# A minibinder for an Aerococcus XRE family transcriptional regulator

The target is an XRE family transcriptional regulator from Aerococcus.

Target sequence: MFPEILKSYRKSRGLTQKELANRLHVSQPTIGSWEVGRTEPNQEMQKKIADFFGISVNTLLGVDDNDSVDLKVLLKNSSMTYGGKEISDHDLKVLEGIVESLLGGDEGGDR

Starting binder: SEEALAREYYDLSEYLFKALKKKVKKHPEDKKLQALVKEAEALLKAIEASGDPPKYEEALADLDERISDALD

All structures and outcomes here are computed, so a higher score means better predicted binding, with nothing measured at the bench.

## Helices 2 and 3

Round 1 makes the substitution K45N in binder helix 2, and it scores about level with the starting design. Neither lysine nor asparagine has a steady contact with the target here. A salt bridge appears elsewhere, between binder Asp69 and target Lys7, but brings no clear gain, and the starting design remains the incumbent.

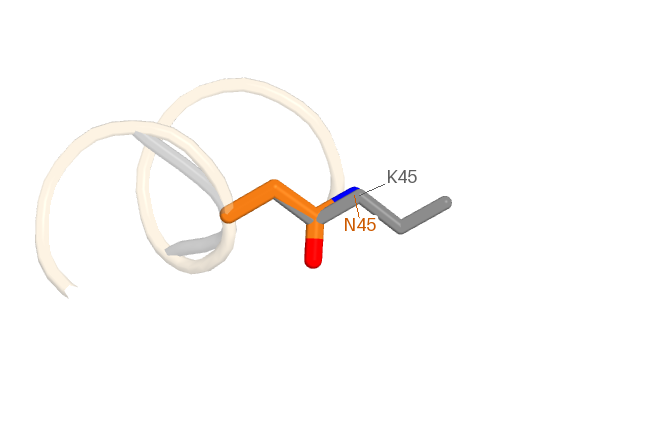
K45N, with the old binder laid onto the new pose and no target residue near enough to draw; close-ups show the old side chain in gray, the new in orange and target residues in blue. In every panel, a dashed line is a polar contact in that particular model; the discussion ignores those that don't recur across predictions.

Round 2 tries A61G in helix 3, which scores far above the incumbent and replaces it. Ala61 had no lasting contact, and Gly61 only grazes target Gln28. The larger change is further along the helix, where binder Glu65 now forms a salt bridge with target Arg10 and packs against Gln17, while binder Asp69 pairs with target Lys7. Glycine usually costs a helix some stability, but I suspect that removing the methyl group lets helix 3 settle close enough for its acidic side chains to reach the target. All later designs carry Gly61 unless that position is itself being changed.

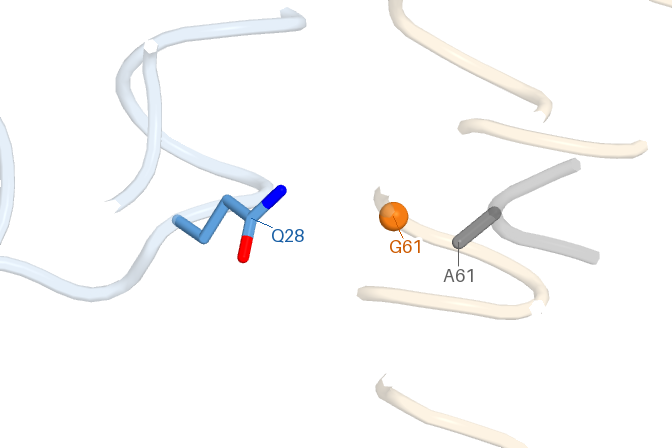
A61G beside target Gln28.

## The contact faces of helices 1 and 3

In round 3, E8I in helix 1 scores far below the incumbent. Binder Glu8 hydrogen-bonds to target Ser27 and rests against Pro29. With isoleucine the complex cannot be placed reliably, so there are no new contacts to read. The side chain has no way to accept the serine's hydrogen bond, which plausibly accounts for part of the drop.

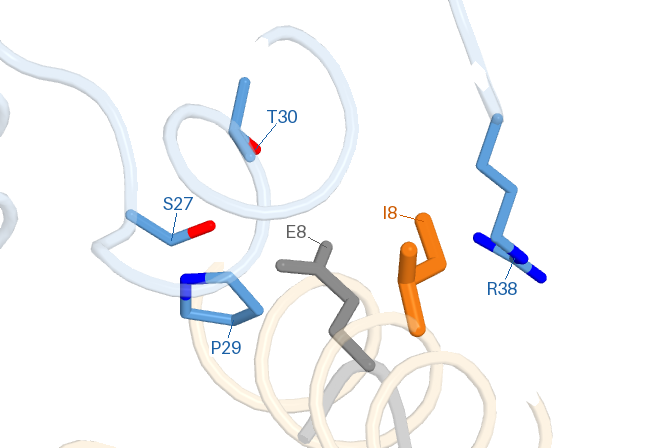
E8I laid onto the earlier design's pose, with target Ser27, Pro29, Thr30 and Arg38.

Y15G, in round 4, falls far below the incumbent and also leaves the binding mode uncertain. Binder Tyr15, in helix 1, lies against target Val36 and Arg38, and an aromatic ring suits both a small hydrophobic side chain and the long, flat-ended arm of an arginine. Glycine presumably forfeits that packing and may loosen the helix as well.

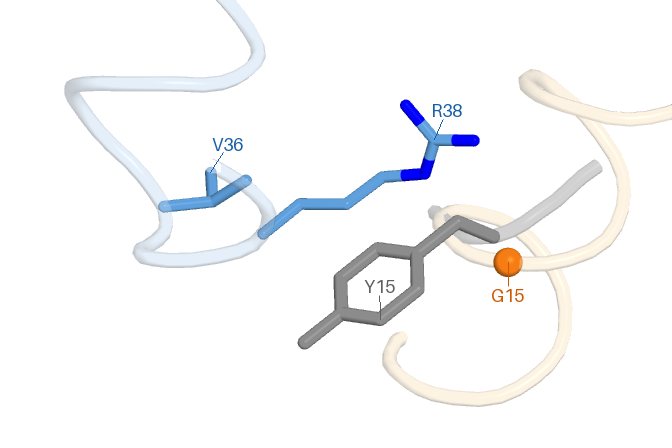
Y15G laid onto the earlier design's pose, with target Val36 and Arg38.

Round 5 shortens an acid in helix 3 with E65D, and the result scores below the incumbent. Binder Glu65 reaches target Arg10 and packs on Gln17, whereas Asp65 does neither and pairs with target Lys7. The charge is unchanged, so reach appears to matter. Lys7 already has a partner in binder Asp69, which may make the new salt bridge a poor exchange.

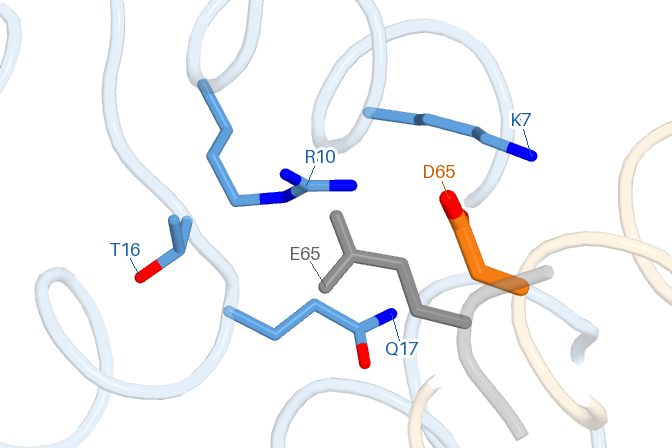
E65D with target Lys7, Arg10, Thr16 and Gln17.

Round 6 returns to helix 1 with Y15D, which scores below the incumbent. Binder Asp15 still touches target Arg38 and adds a salt bridge to it, but the tyrosine's contact with Val36 is gone. The loss is smaller than with glycine, which fits a site where holding Arg38 is worth something and covering Val36 too is worth more.

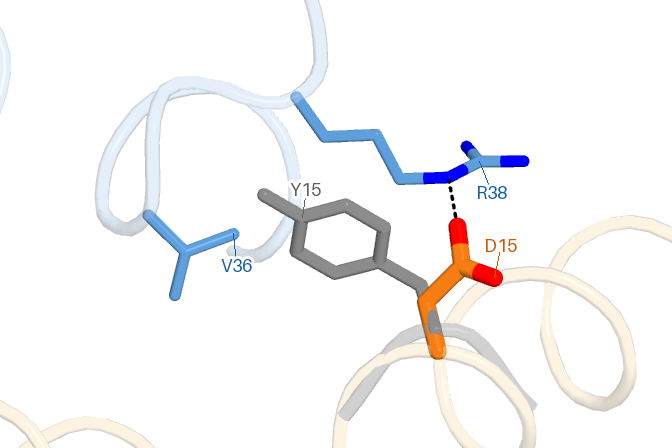
Y15D with target Val36 and Arg38.

With G61L in round 7, the score drops far below the incumbent's. Binder Gly61 sits just within touching distance of target Gln28, and the leucine variant has no dependable docked arrangement. Glycine outscores both alanine and leucine, so the simplest inference is that helix 3 passes too close to the target here to accommodate a side chain.

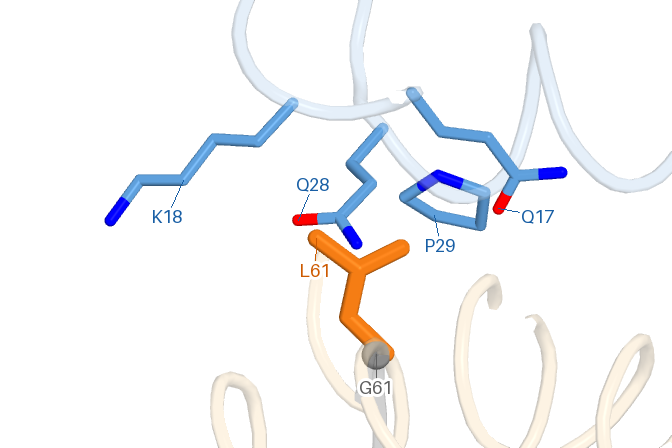
G61L laid onto the earlier design's pose, with target Gln17, Lys18, Gln28 and Pro29.

Round 8 brings D69V, near the end of helix 3, and it scores below the incumbent. In the incumbent, binder Asp69 forms salt bridges with target Lys7 and Lys11, which project from successive turns of a helix. Valine makes no consistent contact at all. A short hydrophobic group has little to offer these amines, and the lost charge pairing is the likely cost.

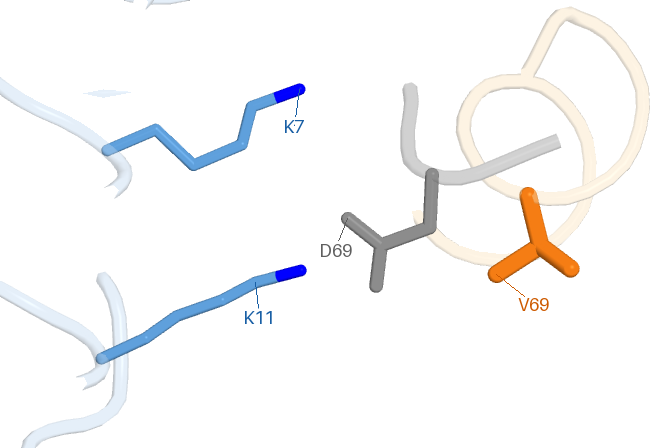
D69V with target Lys7 and Lys11.

## The middle of helix 1

L12E, the substitution in round 9, comes in below the incumbent. Binder Leu12 lies across target Pro29, Gly32 and Ser33, where the absence of a side chain on the glycine leaves room to pack against the helix itself. Glu12 keeps Gly32 and Ser33 and gains a salt bridge to target Arg38, but loses Pro29. Binder Leu5 also comes off Pro29, and binder Leu16 off target Val36. As at position 15, an ion pair with Arg38 does not seem to repay lost nonpolar packing.

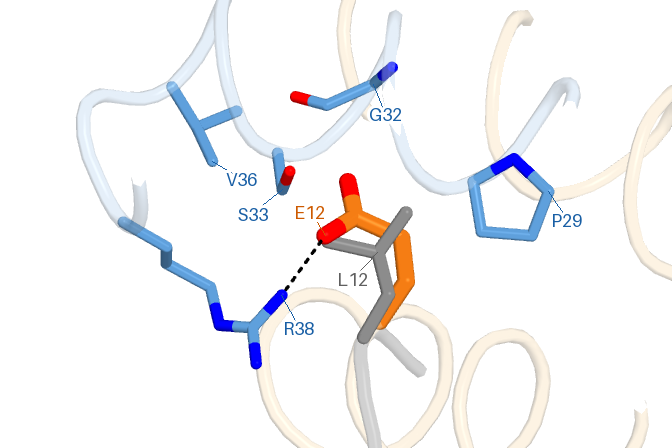
L12E with target Pro29, Gly32, Ser33, Val36 and Arg38.

Round 10 tests L16F, which scores below the incumbent. Leucine and phenylalanine both pack on target Val36, but with the larger residue binder Leu5, three turns away, loses target Pro29. The ring may tilt helix 1 enough to lift its other end.

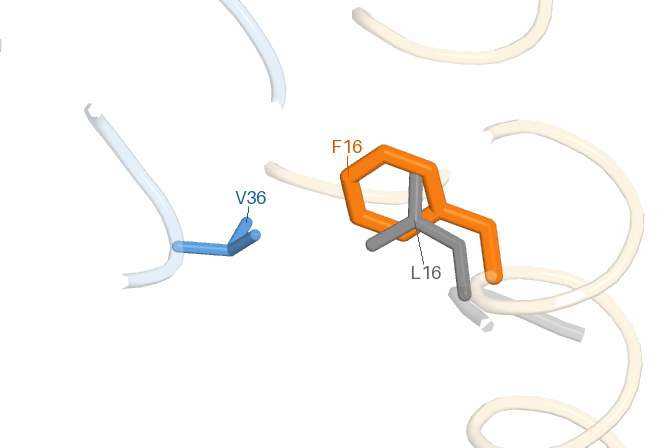
L16F against target Val36.

In round 11, Y9L scores far below the incumbent. Binder Tyr9 by now hydrogen-bonds to target Gln28 as well as packing on Pro29, and leucine retains only the proline contact. Hydrophobicity alone is apparently insufficient. Tyrosine offers a flat ring for the proline and, at its tip, a hydroxyl suited to the glutamine.

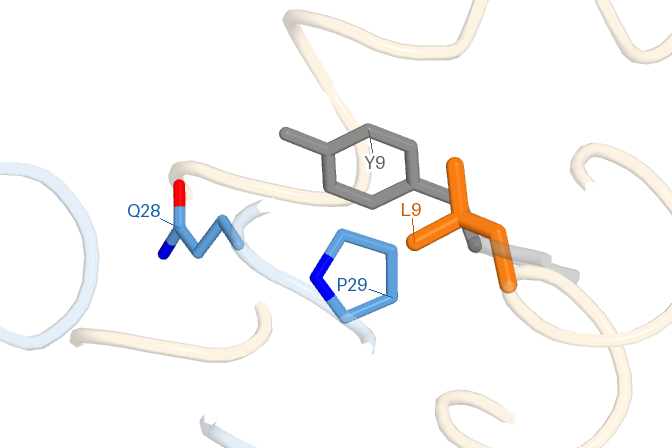
Y9L with target Gln28 and Pro29.

## In and around the interface

Round 12 makes D64N in helix 3, and the variant scores above the incumbent and takes its place. Neither Asp64 nor Asn64 is in steady contact with the target, but binder Tyr9 now packs against target Gln28 in addition to hydrogen-bonding with it. Removing a charge from an acidic stretch of helix may adjust the seating, though the link is indirect. Asn64 is carried forward with Gly61.

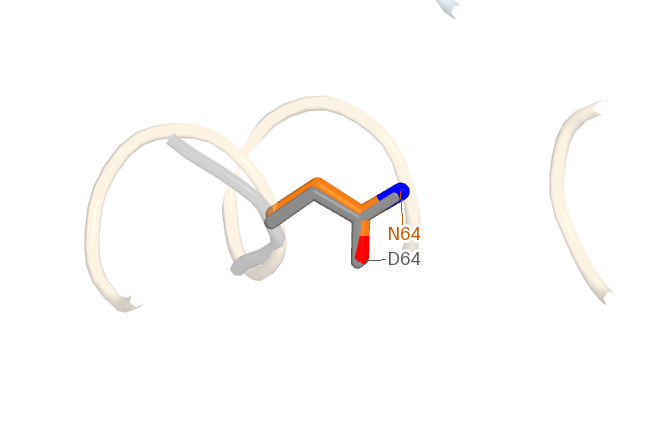
D64N, with no target residue close enough to draw.

K38A in round 13 scores about the same as the incumbent and is not kept. Binder position 38 is in helix 2, where neither lysine nor alanine engages the target, so an unchanged score is unsurprising.

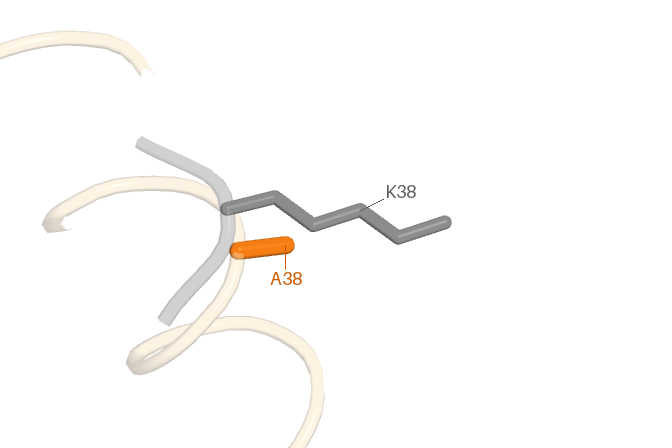
K38A, with no target residue near enough to show.

Round 14 puts Y9E into helix 1, and it scores below the incumbent. Binder Glu9 still packs on target Pro29 but loses both the hydrogen bond and the packing that tyrosine makes with Gln28. Glutamate can hydrogen-bond in principle, yet it misses Gln28 just as leucine does, which suggests that the tyrosine's length and shape matter.

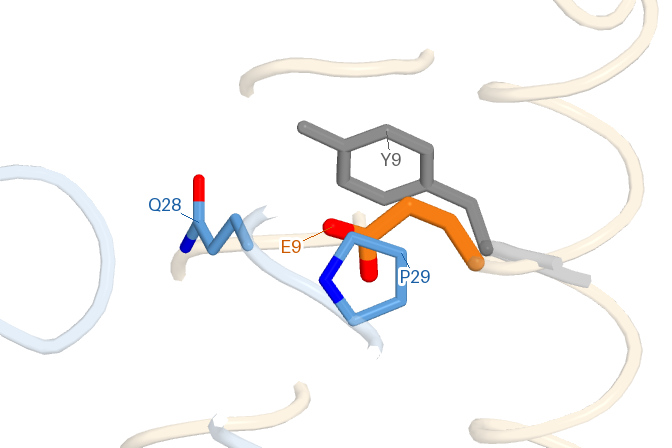
Y9E with target Gln28 and Pro29.

In round 15, S13A lifts the score above the incumbent's, and this design, with Gly61, Asn64 and Ala13, becomes the new incumbent. Position 13 holds no steady target contact before or after, so the contacts do not explain the gain. Alanine favors a helix more than serine does, and it may firm up the part of helix 1 that presents Leu12, Tyr15 and Leu16.

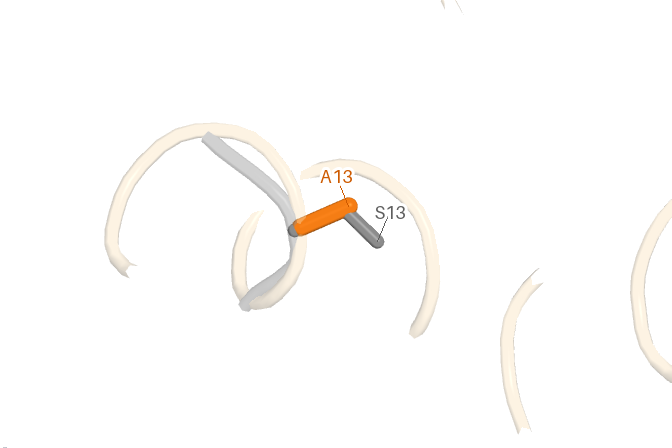
S13A, with no target residue close enough to draw.

Round 16 repeats K38A on this new background, where it scores level with the incumbent. The helix 2 position again stays clear of the target with either side chain, and the lysine remains.

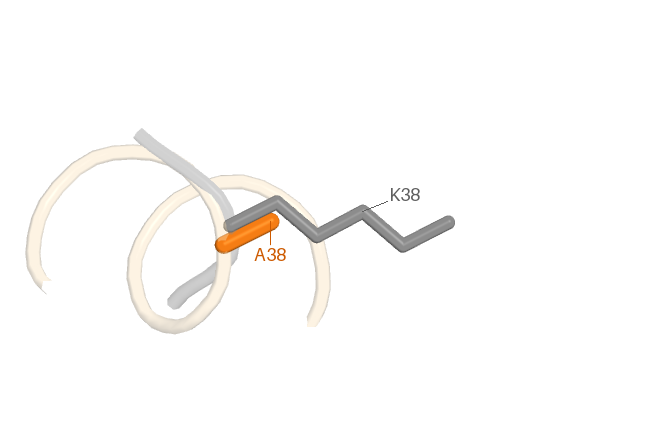
K38A in round 16, with no target residue in drawing range.

K45N is tried again in round 17 and leaves the score essentially unmoved. Neither residue at this helix 2 site settles against the target, and the incumbent stands.

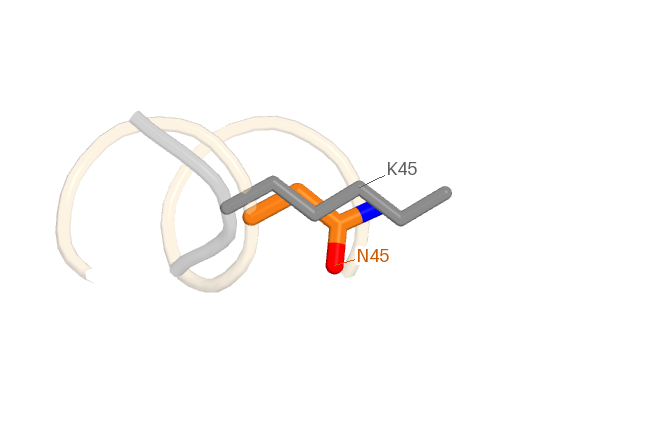
K45N in round 17, with no target residue near enough to show.

Round 18 introduces E8L in helix 1, which scores below the incumbent. Binder Leu8 preserves the packing on target Pro29 but gives up the hydrogen bond to Ser27, supporting the idea that the polar end of Glu8 matters. Isoleucine fared worse, perhaps because its branch near the backbone fits less well, although it was tested on an earlier incumbent.

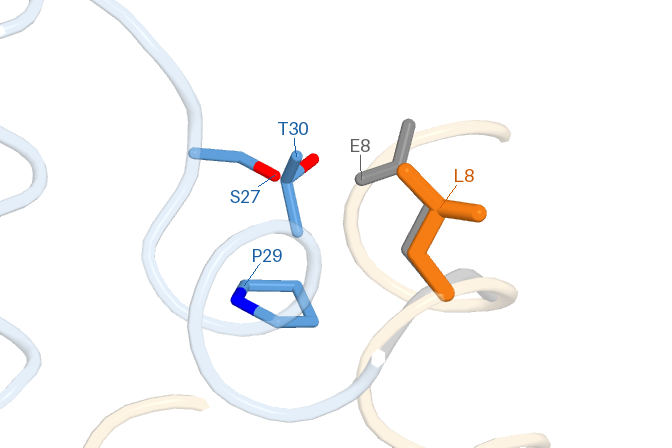
E8L with target Ser27, Pro29 and Thr30.

Round 19 makes L33S in helix 2, and the score is much the same as the incumbent's. Neither leucine nor serine has a persistent target contact, and the substitution is not adopted.

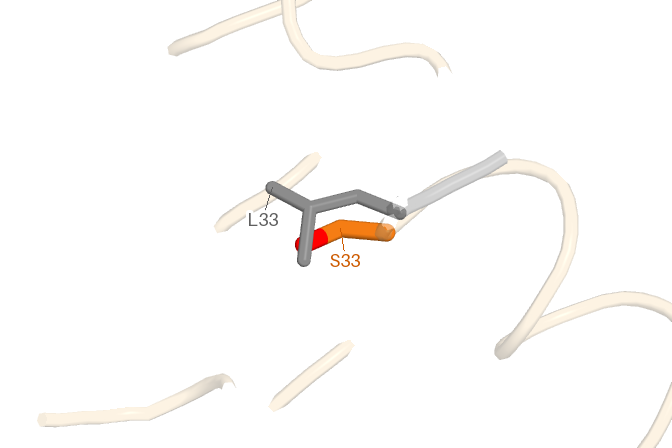
L33S, with no target residue close enough to draw.

## The assembled interface

The best design overall is the one from round 15, S13A+A61G+D64N, which scores far above the starting binder and has a confidently predicted interface.

Final binder: SEEALAREYYDLAEYLFKALKKKVKKHPEDKKLQALVKEAEALLKAIEASGDPPKYEEALGDLNERISDALD

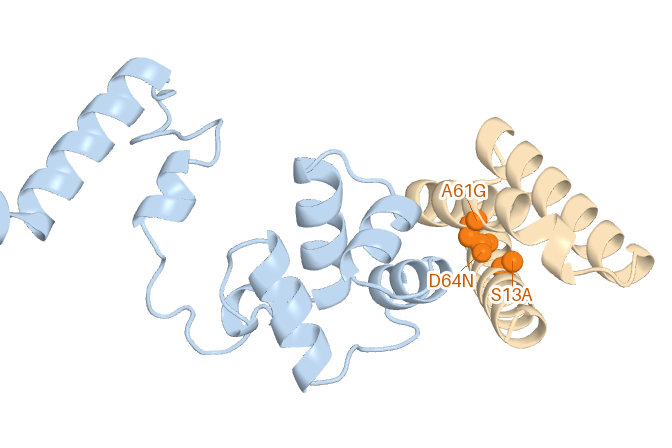
The whole final complex, with the target in pale blue, the binder in pale orange and the side chains that differ from the start as orange spheres.

Against this target, the predictions favor a binder that covers the stretch from Ser27 to Arg38 with one helix and brings acidic groups to Lys7, Arg10 and Lys11 with another. On binder helix 1, that means Glu8 to hydrogen-bond with target Ser27 and Tyr9 to engage target Gln28 and Pro29. It also means nonpolar packing, with Leu5 on Pro29, Leu12 over Pro29, Gly32 and Ser33, Tyr15 across Val36 and Arg38, and a modestly sized Leu16 on Val36.

On helix 3, they favor glycine at position 61, whose backbone hydrogen-bonds to target Gln28 in the final model. Position 65 calls for the reach of glutamate toward target Arg10 and Gln17, and position 69 for an acid facing target Lys7 and Lys11. Binder Ser68 adds hydrogen bonds to Lys7 and the terminal Asp72 a salt bridge, though neither was varied. Ala13 and Asn64 appear to help indirectly, while the substitutions tried in helix 2 make little difference.

The predictions argue against bulk at binder position 61, a larger residue at 16, a shorter acid at 65, and purely hydrophobic side chains at 8, 9 and 69. They also disfavor an acid in place of Tyr9, stripping the side chain from position 15, and trading the packing at 12 or 15 for a salt bridge to target Arg38.